Scientist: The target is an Acinetobacter integrase core domain protein: MDRQFTVTQPNKVWTTDITYIRTKQGWLYLCVMLDLFSRRIVGWQTSHRIDRQLVCDTFNYAMARQGYPTGVMVHSDQGSQYFSRDFRALLLTNDCTQSMSRSLAQYTAHVGIMQ

The starting design is a 71-residue minibinder: EEKVRVLAAQRIEDDGEPKALVLFFRPGDDKLYAALKNLEPDEEVEAVEDGESSVTFDPEDADIYEVSGAQ

The predicted pose of the binder on its target:
């Protein structure tokens, strides 16, 4: 999903995605959270495992570095690891929300994006 | 030869070899990129936390990845 809402200040929307990086040791997964307004990287982490801990760690790092802002919406174009109970609970605990792209081709039907 | 806007960089090791993982924007492109570049001995990786710096690197010396969810 691209920008259906234009942001006018930092720490309102963070976009996130995971990039697969090929290394000699195998795959390295890079999770990035970017502030949509400032286009600054507010948090990033790497892991050899693509799981809920990677996403949670990235969010916790970003929150700490930004001074624990409230009301942040975390937006992703990718789905499975962002549906973890741990990540959703983490967002709720920090008074933040989650959003996902509507243009997810094969994944749209299983997420409950039902109109 | 193109100037890039480095947003973050981190030292990592790949099979015992030091590398920099660099996140950056390219001029005229709204996409975020990641690159692995080899590090020389004693080469420092500049941490970019709240600012941006311009760094030139040779794409043939780095593996470049598009980070699709960033824009």
């Amino acid at each position: 999903m691209d920008r259906q809402f234009t942001v006018t200040q930092p720490n309102k929307v963070w976009t996130t995605d995971i990039t697969y990086i090929r290394t000699k040791q195998g795959w390295l997964y890079l999770c990035v959270m970017l502030d949509l307004f400032s286009r600054r990287i507010v948090g990033w982490q790497t892991s050899h495992r693509i799981d809920r801990q990677l996403v949670c760690d990235t969010f916790n790092y970003a929150m700490a570095r930004q001074g624990y802002p409230t009301g942040v919406m975390v937006h992703s174009d990718q789905g499975s690891q962002y549906f973890s109970r741990d990540f959703r609970a983490l967002l709720l605990t920090n008074d933040c929300t989650q959003s996902m792209s509507r243009s997810l081709a094969q994944y749209t039907a299983h997420v409950g994006i039902m109109q | 030869e193109e100037k890039v806007r480095v947003l973050a960089a981190q030292r990592i090791e790949d099979d015992g070899e030091p590398k920099a993982l660099v996140l950056f924007f390219r001029p005229g492109d709204d996409k975020l990129y990641a690159a692995l570049k080899n590090l020389e001995p004693d080469e420092e990786v500049e941490a970019v936390e709240d600012g941006e710096s311009s760094v030139t690197f040779d794409p043939e010396d780095a593996d470049i990845y598009e980070v699709s969810g960033a824009q």

How does it sit?

Colleague: All structures and binding effects here are computed predictions, not laboratory measurements. The binder's strands cover target Ile21, Ile41 and Trp44. Binder Asp14 and Glu17 meet target Lys24, while the binder's tail runs past target Thr15, Asp17 and Val32.

Scientist: What does p.Phe25Arg do?

Colleague: Binder Phe25 rests against Arg39 in a target loop. The mutation is predicted to improve binding, making this variant the current lead. Arg25 hydrogen-bonds to that residue's backbone, which may outweigh having two positive charges close together. Binder Gln10 also gains a hydrogen bond to target Thr46.

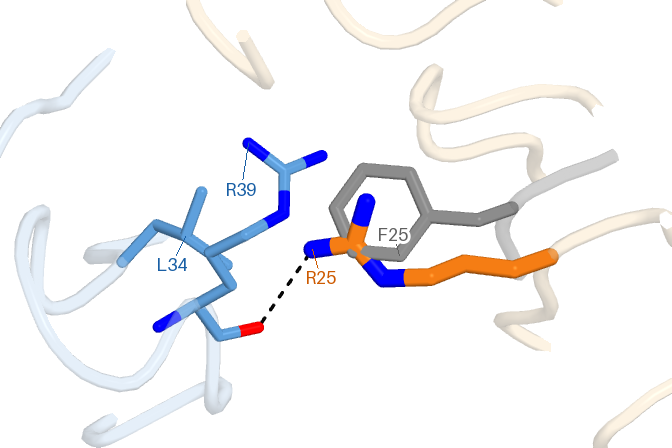
The p.Phe25Arg site, with the old side chain gray, the new one orange, and target Leu34 and Arg39 blue. These views use one predicted model apiece and draw its polar contacts as dashes; the text follows the consensus of the predictions, so the two can differ.

Scientist: Building on that, what about p.Asp30Trp with p.Gly69Gln?

Colleague: Binder Asp30's backbone hydrogen-bonds to target Arg39, and Gly69 in the tail grazes target Thr15. The variant ranks about the same, so the current lead stays. Trp30 loses the bond while Gln69 meets target Leu34, possibly an even trade.

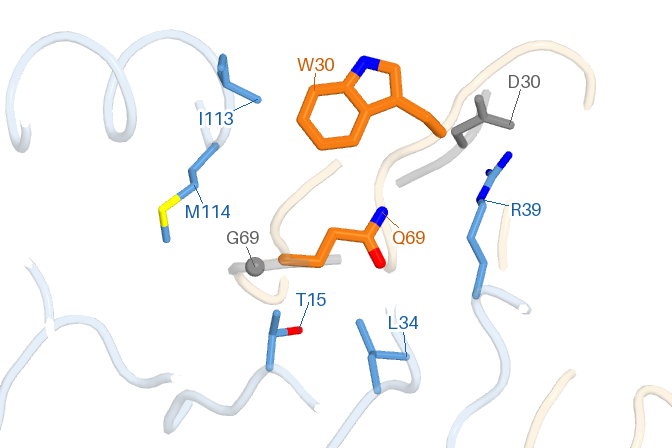
Mutations p.Asp30Trp and p.Gly69Gln, with target Thr15, Leu34 and Arg39.

Scientist: And p.Leu21Glu with p.Ala34Ser?

Colleague: On the binder's strands, Leu21 nestles against target Ile21, Leu30 and Trp44, and Ala34 skims target Leu30. This variant ranks far worse, with no reliable binding arrangement. Burying a charge in that greasy patch is the likely cause, though the mutations aren't separated.

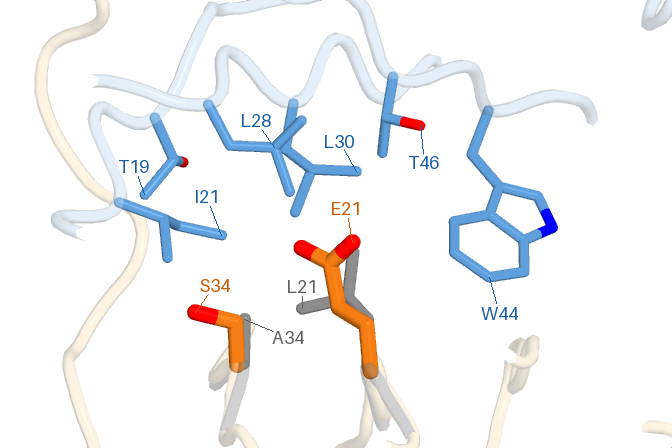
An overlay of p.Leu21Glu and p.Ala34Ser, with target Ile21, Leu30 and Trp44.

Scientist: How do p.Ala8Tyr and p.Val67His fare together?

Colleague: Binder Ala8 touches target Trp44, and binder Val67 touches target Val32. The pair is predicted to impair binding greatly. Tyr8 hydrogen-bonds to the tryptophan, but the binder shifts, its Leu23 leaves that ring, and His67 finds no stable partner. The larger side chains may not fit the original position.

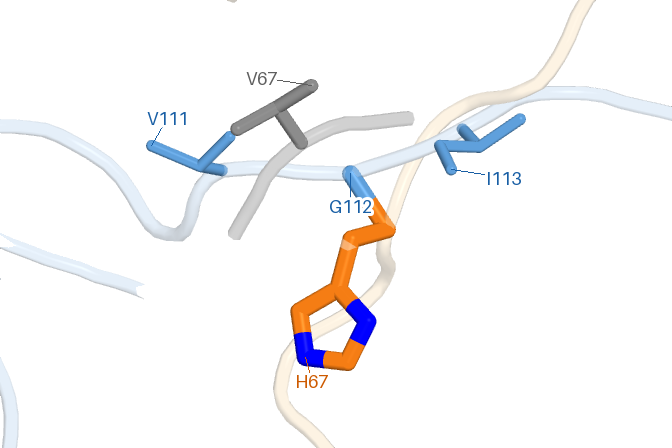
An overlay of p.Val67His, with target Val111, Gly112 and Ile113.

Scientist: What if p.Ala8Tyr comes with p.Ala70Glu?

Colleague: Binder Ala8 sits on target Trp44, while binder Ala70's backbone hydrogen-bonds to target Arg39. This is expected to be a weaker binder. Tyr8 still meets the tryptophan, but Glu70 has no lasting contact. As before, binder Leu23 loses target Trp44 and binder Gln10 loses target Thr46, which casts suspicion on the shared tyrosine.

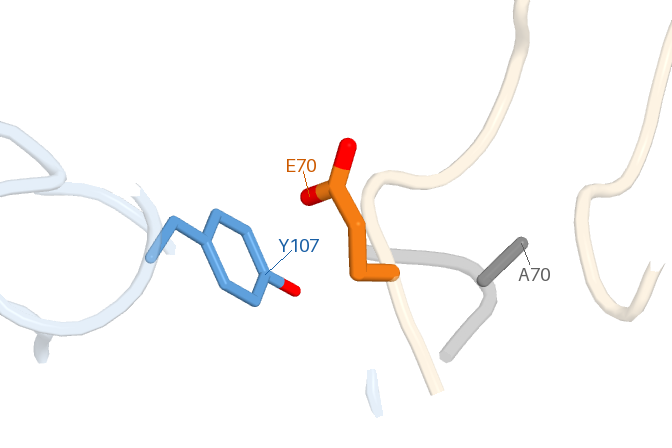
An overlay of p.Ala70Glu, with target Tyr107.

Scientist: What about p.Ala70Leu?

Colleague: It replaces the same alanine, whose backbone bonds to target Arg39, and predicted binding is essentially unchanged. Leu70 lies against target Thr15, Thr16, Asp17, Val32 and Leu34, perhaps only making up for the lost bond.

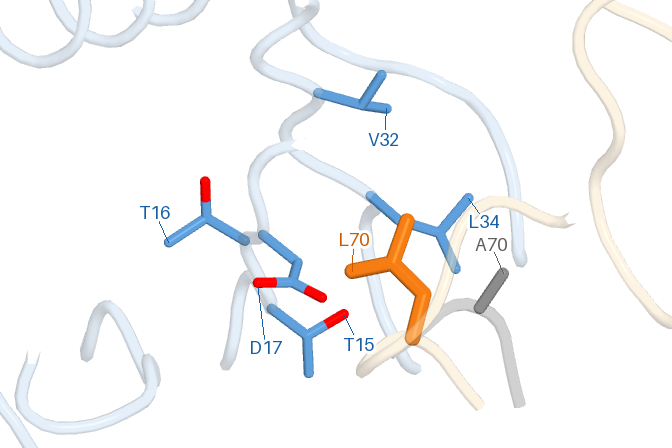
Mutation p.Ala70Leu, with target Thr15, Asp17, Val32 and Leu34.

Scientist: And p.Leu21His?

Colleague: Binder Leu21 occupies the patch formed by target Ile21, Leu30 and Trp44. The mutation is predicted to diminish binding sharply, and no dependable placement emerges. This isolates position 21: a polar ring apparently cannot replace leucine on that hydrophobic surface.

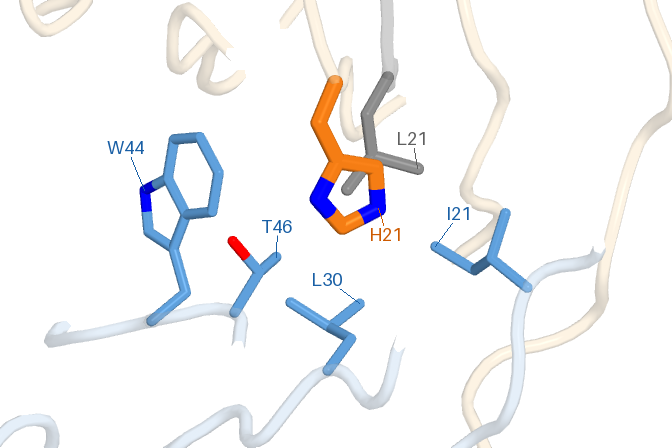
Mutation p.Leu21His, with target Ile21, Leu30 and Trp44.

Scientist: What happens with p.Asp30Asn?

Colleague: Binder Asp30 leans on target Arg39 and bonds to it through its own backbone. The ranking hardly moves. Neutral Asn30 only brushes the arginine, suggesting that the negative charge is dispensable.

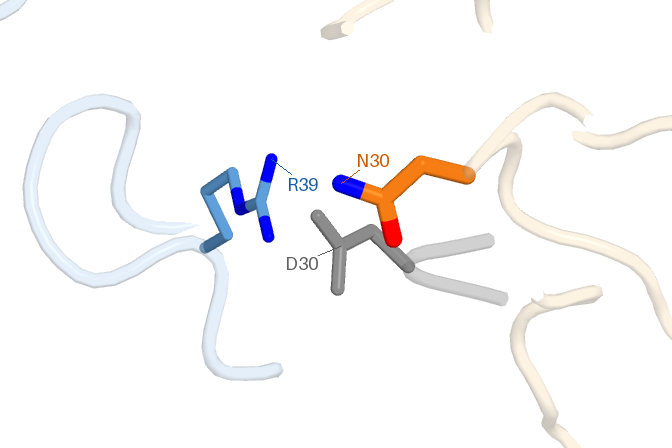
Mutation p.Asp30Asn beside target Arg39.

Scientist: How about p.Arg25Tyr with p.Tyr65Gln?

Colleague: Binder Arg25 bonds to target Arg39's backbone, and binder Tyr65 covers target Ile21. The variant ranks far worse. Tyr25 keeps the bond but not the packing, while Gln65 merely skims target Thr19 through Arg22. Losing the aromatic cover on the isoleucine may matter, but either mutation could contribute.

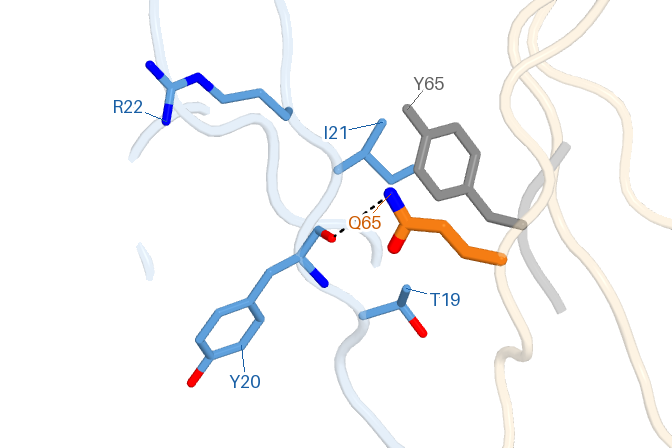
Mutation p.Tyr65Gln, with target Thr19, Tyr20, Ile21 and Arg22.

Scientist: And p.Leu23Asn with p.Arg25Met?

Colleague: Binder Leu23 presses against target Ile41 and Trp44, and binder Arg25 engages target Arg39. A much weaker binder is expected, with no trustworthy bound structure. Polar asparagine probably suits that surface poorly, and methionine cannot donate arginine's side-chain hydrogen bonds. Their shares are unknown.

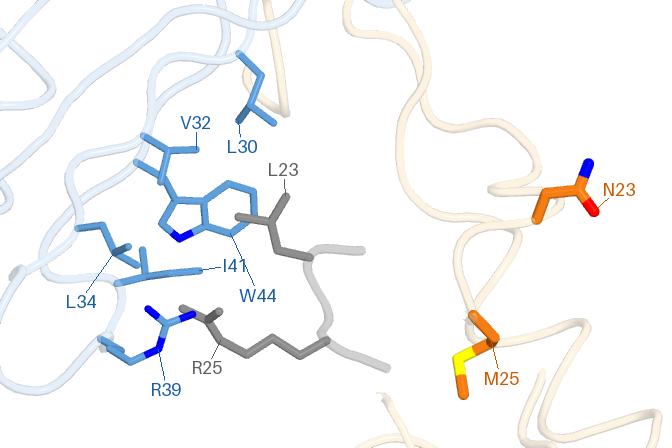
An overlay of p.Leu23Asn and p.Arg25Met, with target Arg39, Ile41 and Trp44.

Scientist: What does p.Asp30Asn do alongside p.Pro59Ile?

Colleague: Binder Asp30 contacts target Arg39, while Pro59, in a binder loop, has no regular partner. The pair is predicted to boost binding and joins the current lead. Asn30 keeps the backbone bond and adds another hydrogen bond to the arginine. Binder Asp14, Leu32 and Glu49 gain contacts with target Thr23, Leu34 and Tyr61, respectively. Since p.Asp30Asn alone was neutral, Ile59 may help indirectly, but it has no stable target contact to explain how.

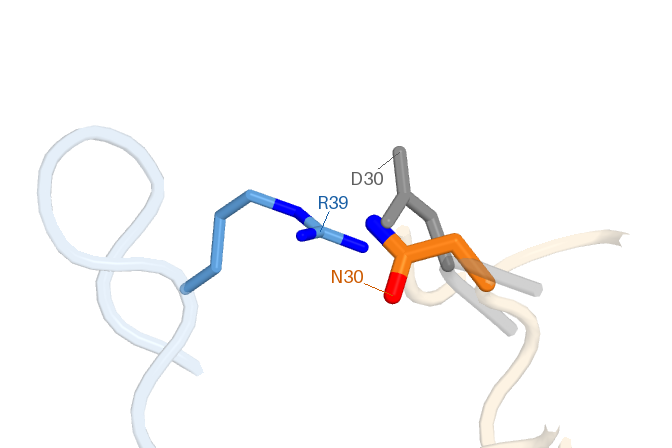
The p.Asp30Asn site, with target Arg39.

Scientist: What about p.Asp14Trp with p.Asp50Trp?

Colleague: Binder Asp14 hydrogen-bonds to target Thr23 and the backbone of target Lys24 and Gln25; binder Asp50 bonds to target Ile41's backbone. The variant ranks far worse. Both tryptophans find extensive packing, but the binder shifts and its Glu17 loses a salt bridge to target Lys24. Bulk seems a poor substitute for well-placed backbone bonds.

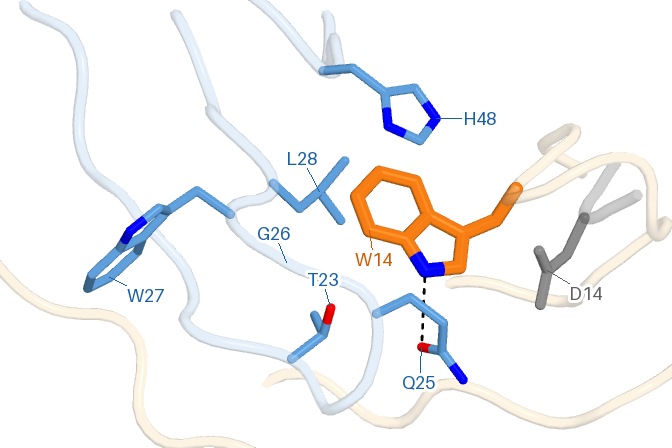
An overlay of p.Asp14Trp, with target Thr23, Gln25, Trp27 and His48.

Scientist: And p.Ala70Met?

Colleague: In the current lead, Ala70 touches target Leu34. Predicted binding stays about level. Met70 reaches the same target residues that leucine did, so extra packing here appears to offer little by itself.

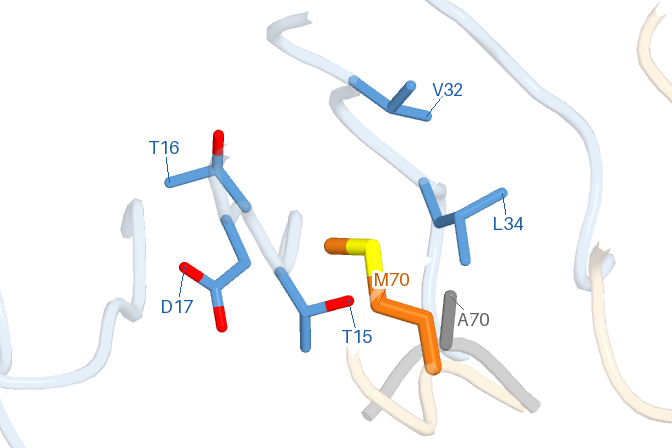
Mutation p.Ala70Met, with target Thr15, Asp17, Val32 and Leu34.

Scientist: How does p.Gly69Glu with p.Ala70Leu compare?

Colleague: Binder Gly69 grazes target Asp17, and binder Ala70 rests on target Leu34. This is expected to be a stronger binder and becomes the current lead. Glu69 meets target Leu34 and forms a salt bridge with target Arg39, while Leu70 settles against target Thr15 and His75. The charge pairing is a plausible reason, as leucine alone was neutral earlier, but the mutations may cooperate.

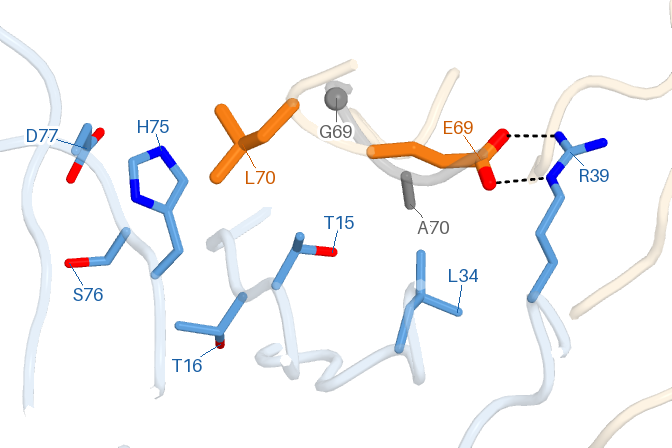
An overlay of p.Gly69Glu and p.Ala70Leu, with target Thr15, Leu34, Arg39 and His75.

Scientist: What about p.Arg25Thr with p.Leu32Ile?

Colleague: Binder Arg25 bonds to target Arg39's backbone, and binder Leu32 spans target Leu34 and Ile41. Together the mutations are predicted to impair binding severely. Thr25 makes no lasting contact, and Ile32 keeps only target Leu34. Threonine is probably too short, and isoleucine's branching may fit less well.

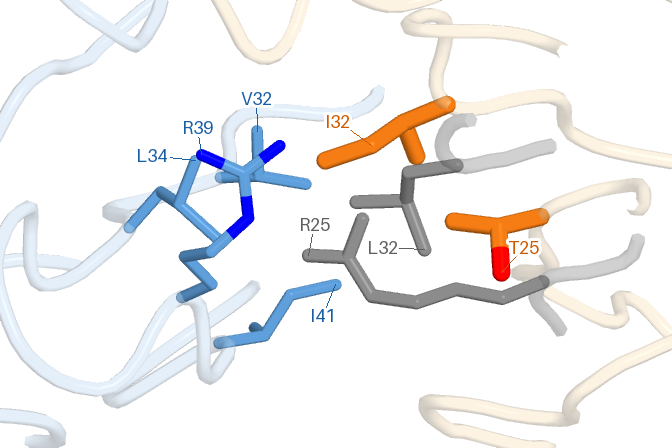
Mutations p.Arg25Thr and p.Leu32Ile, with target Leu34, Arg39 and Ile41.

Scientist: And p.Glu49Asp with p.Ser68Asp?

Colleague: Binder Glu49 reaches Tyr61 and Arg65 on a target helix, hydrogen-bonding to the tyrosine, and binder Ser68 touches target Asp17. The variant ranks worse. Asp49 loses the helix, binder Asp50 loses target Arg40 and Ile41, and Asp68 sits near the target aspartate. Shorter reach and charge repulsion could both contribute.

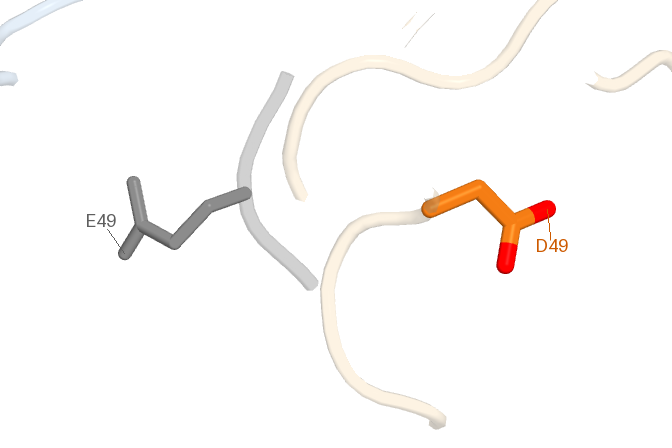
An overlay of p.Glu49Asp, with no target residue near enough to draw.

Scientist: What does p.Asp14Glu do?

Colleague: Binder Asp14 bonds to target Thr23 and the adjoining loop's backbone. The mutation is predicted to diminish binding. Glu14 keeps the threonine but loses the backbone bonds, and binder Glu17 loses its salt bridge to target Lys24. With charge unchanged, the extra length is the likely problem.

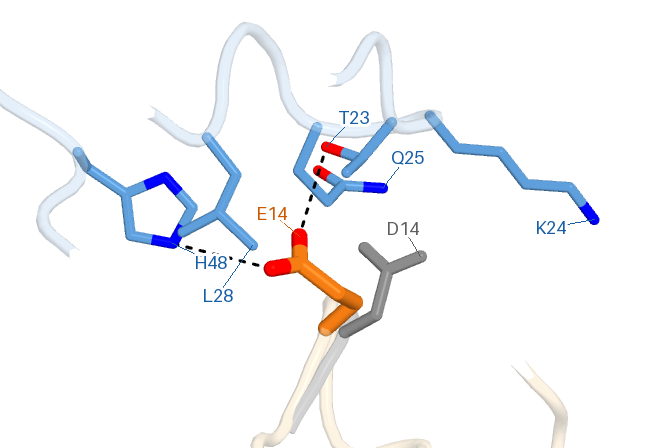
Mutation p.Asp14Glu, with target Thr23, Lys24 and Gln25.

Scientist: Which design ranks best overall?

Colleague: The one carrying p.Phe25Arg, p.Asp30Asn, p.Pro59Ile, p.Gly69Glu and p.Ala70Leu. It ranks far better than the start, with a confidently predicted interface: EEKVRVLAAQRIEDDGEPKALVLFRRPGDNKLYAALKNLEPDEEVEAVEDGESSVTFDIEDADIYEVSELQ

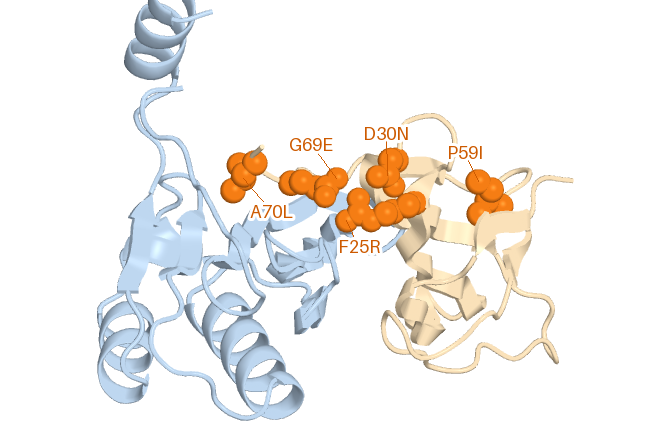
The final complex, with the target pale blue, the binder pale orange and the changed side chains as orange spheres.

Scientist: So what does this target want from a binder?

Colleague: The predictions favor a hydrophobic center, with binder Leu21, Leu23 and Leu32 over target Trp44, Ile41 and Leu34, flanked by a small Ala8, an aromatic Tyr65 and a nonpolar Val67 on the binder. Of these, only Leu21's importance is isolated.

Around that center, they favor polar side chains of suitable length: a short Asp14 for the target's Lys24 loop, Asp50 for target Ile41's backbone, and a longer Glu49 for target Tyr61. Binder Arg25, Asn30 and Glu69 all engage target Arg39, while binder position 70 accepts alanine, leucine or methionine.

They argue against polar residues in the center and lengthening binder position 14. Paired mutations also caution against bulk at binder positions 8 and 50, a short side chain at 25, and an acid facing target Asp17.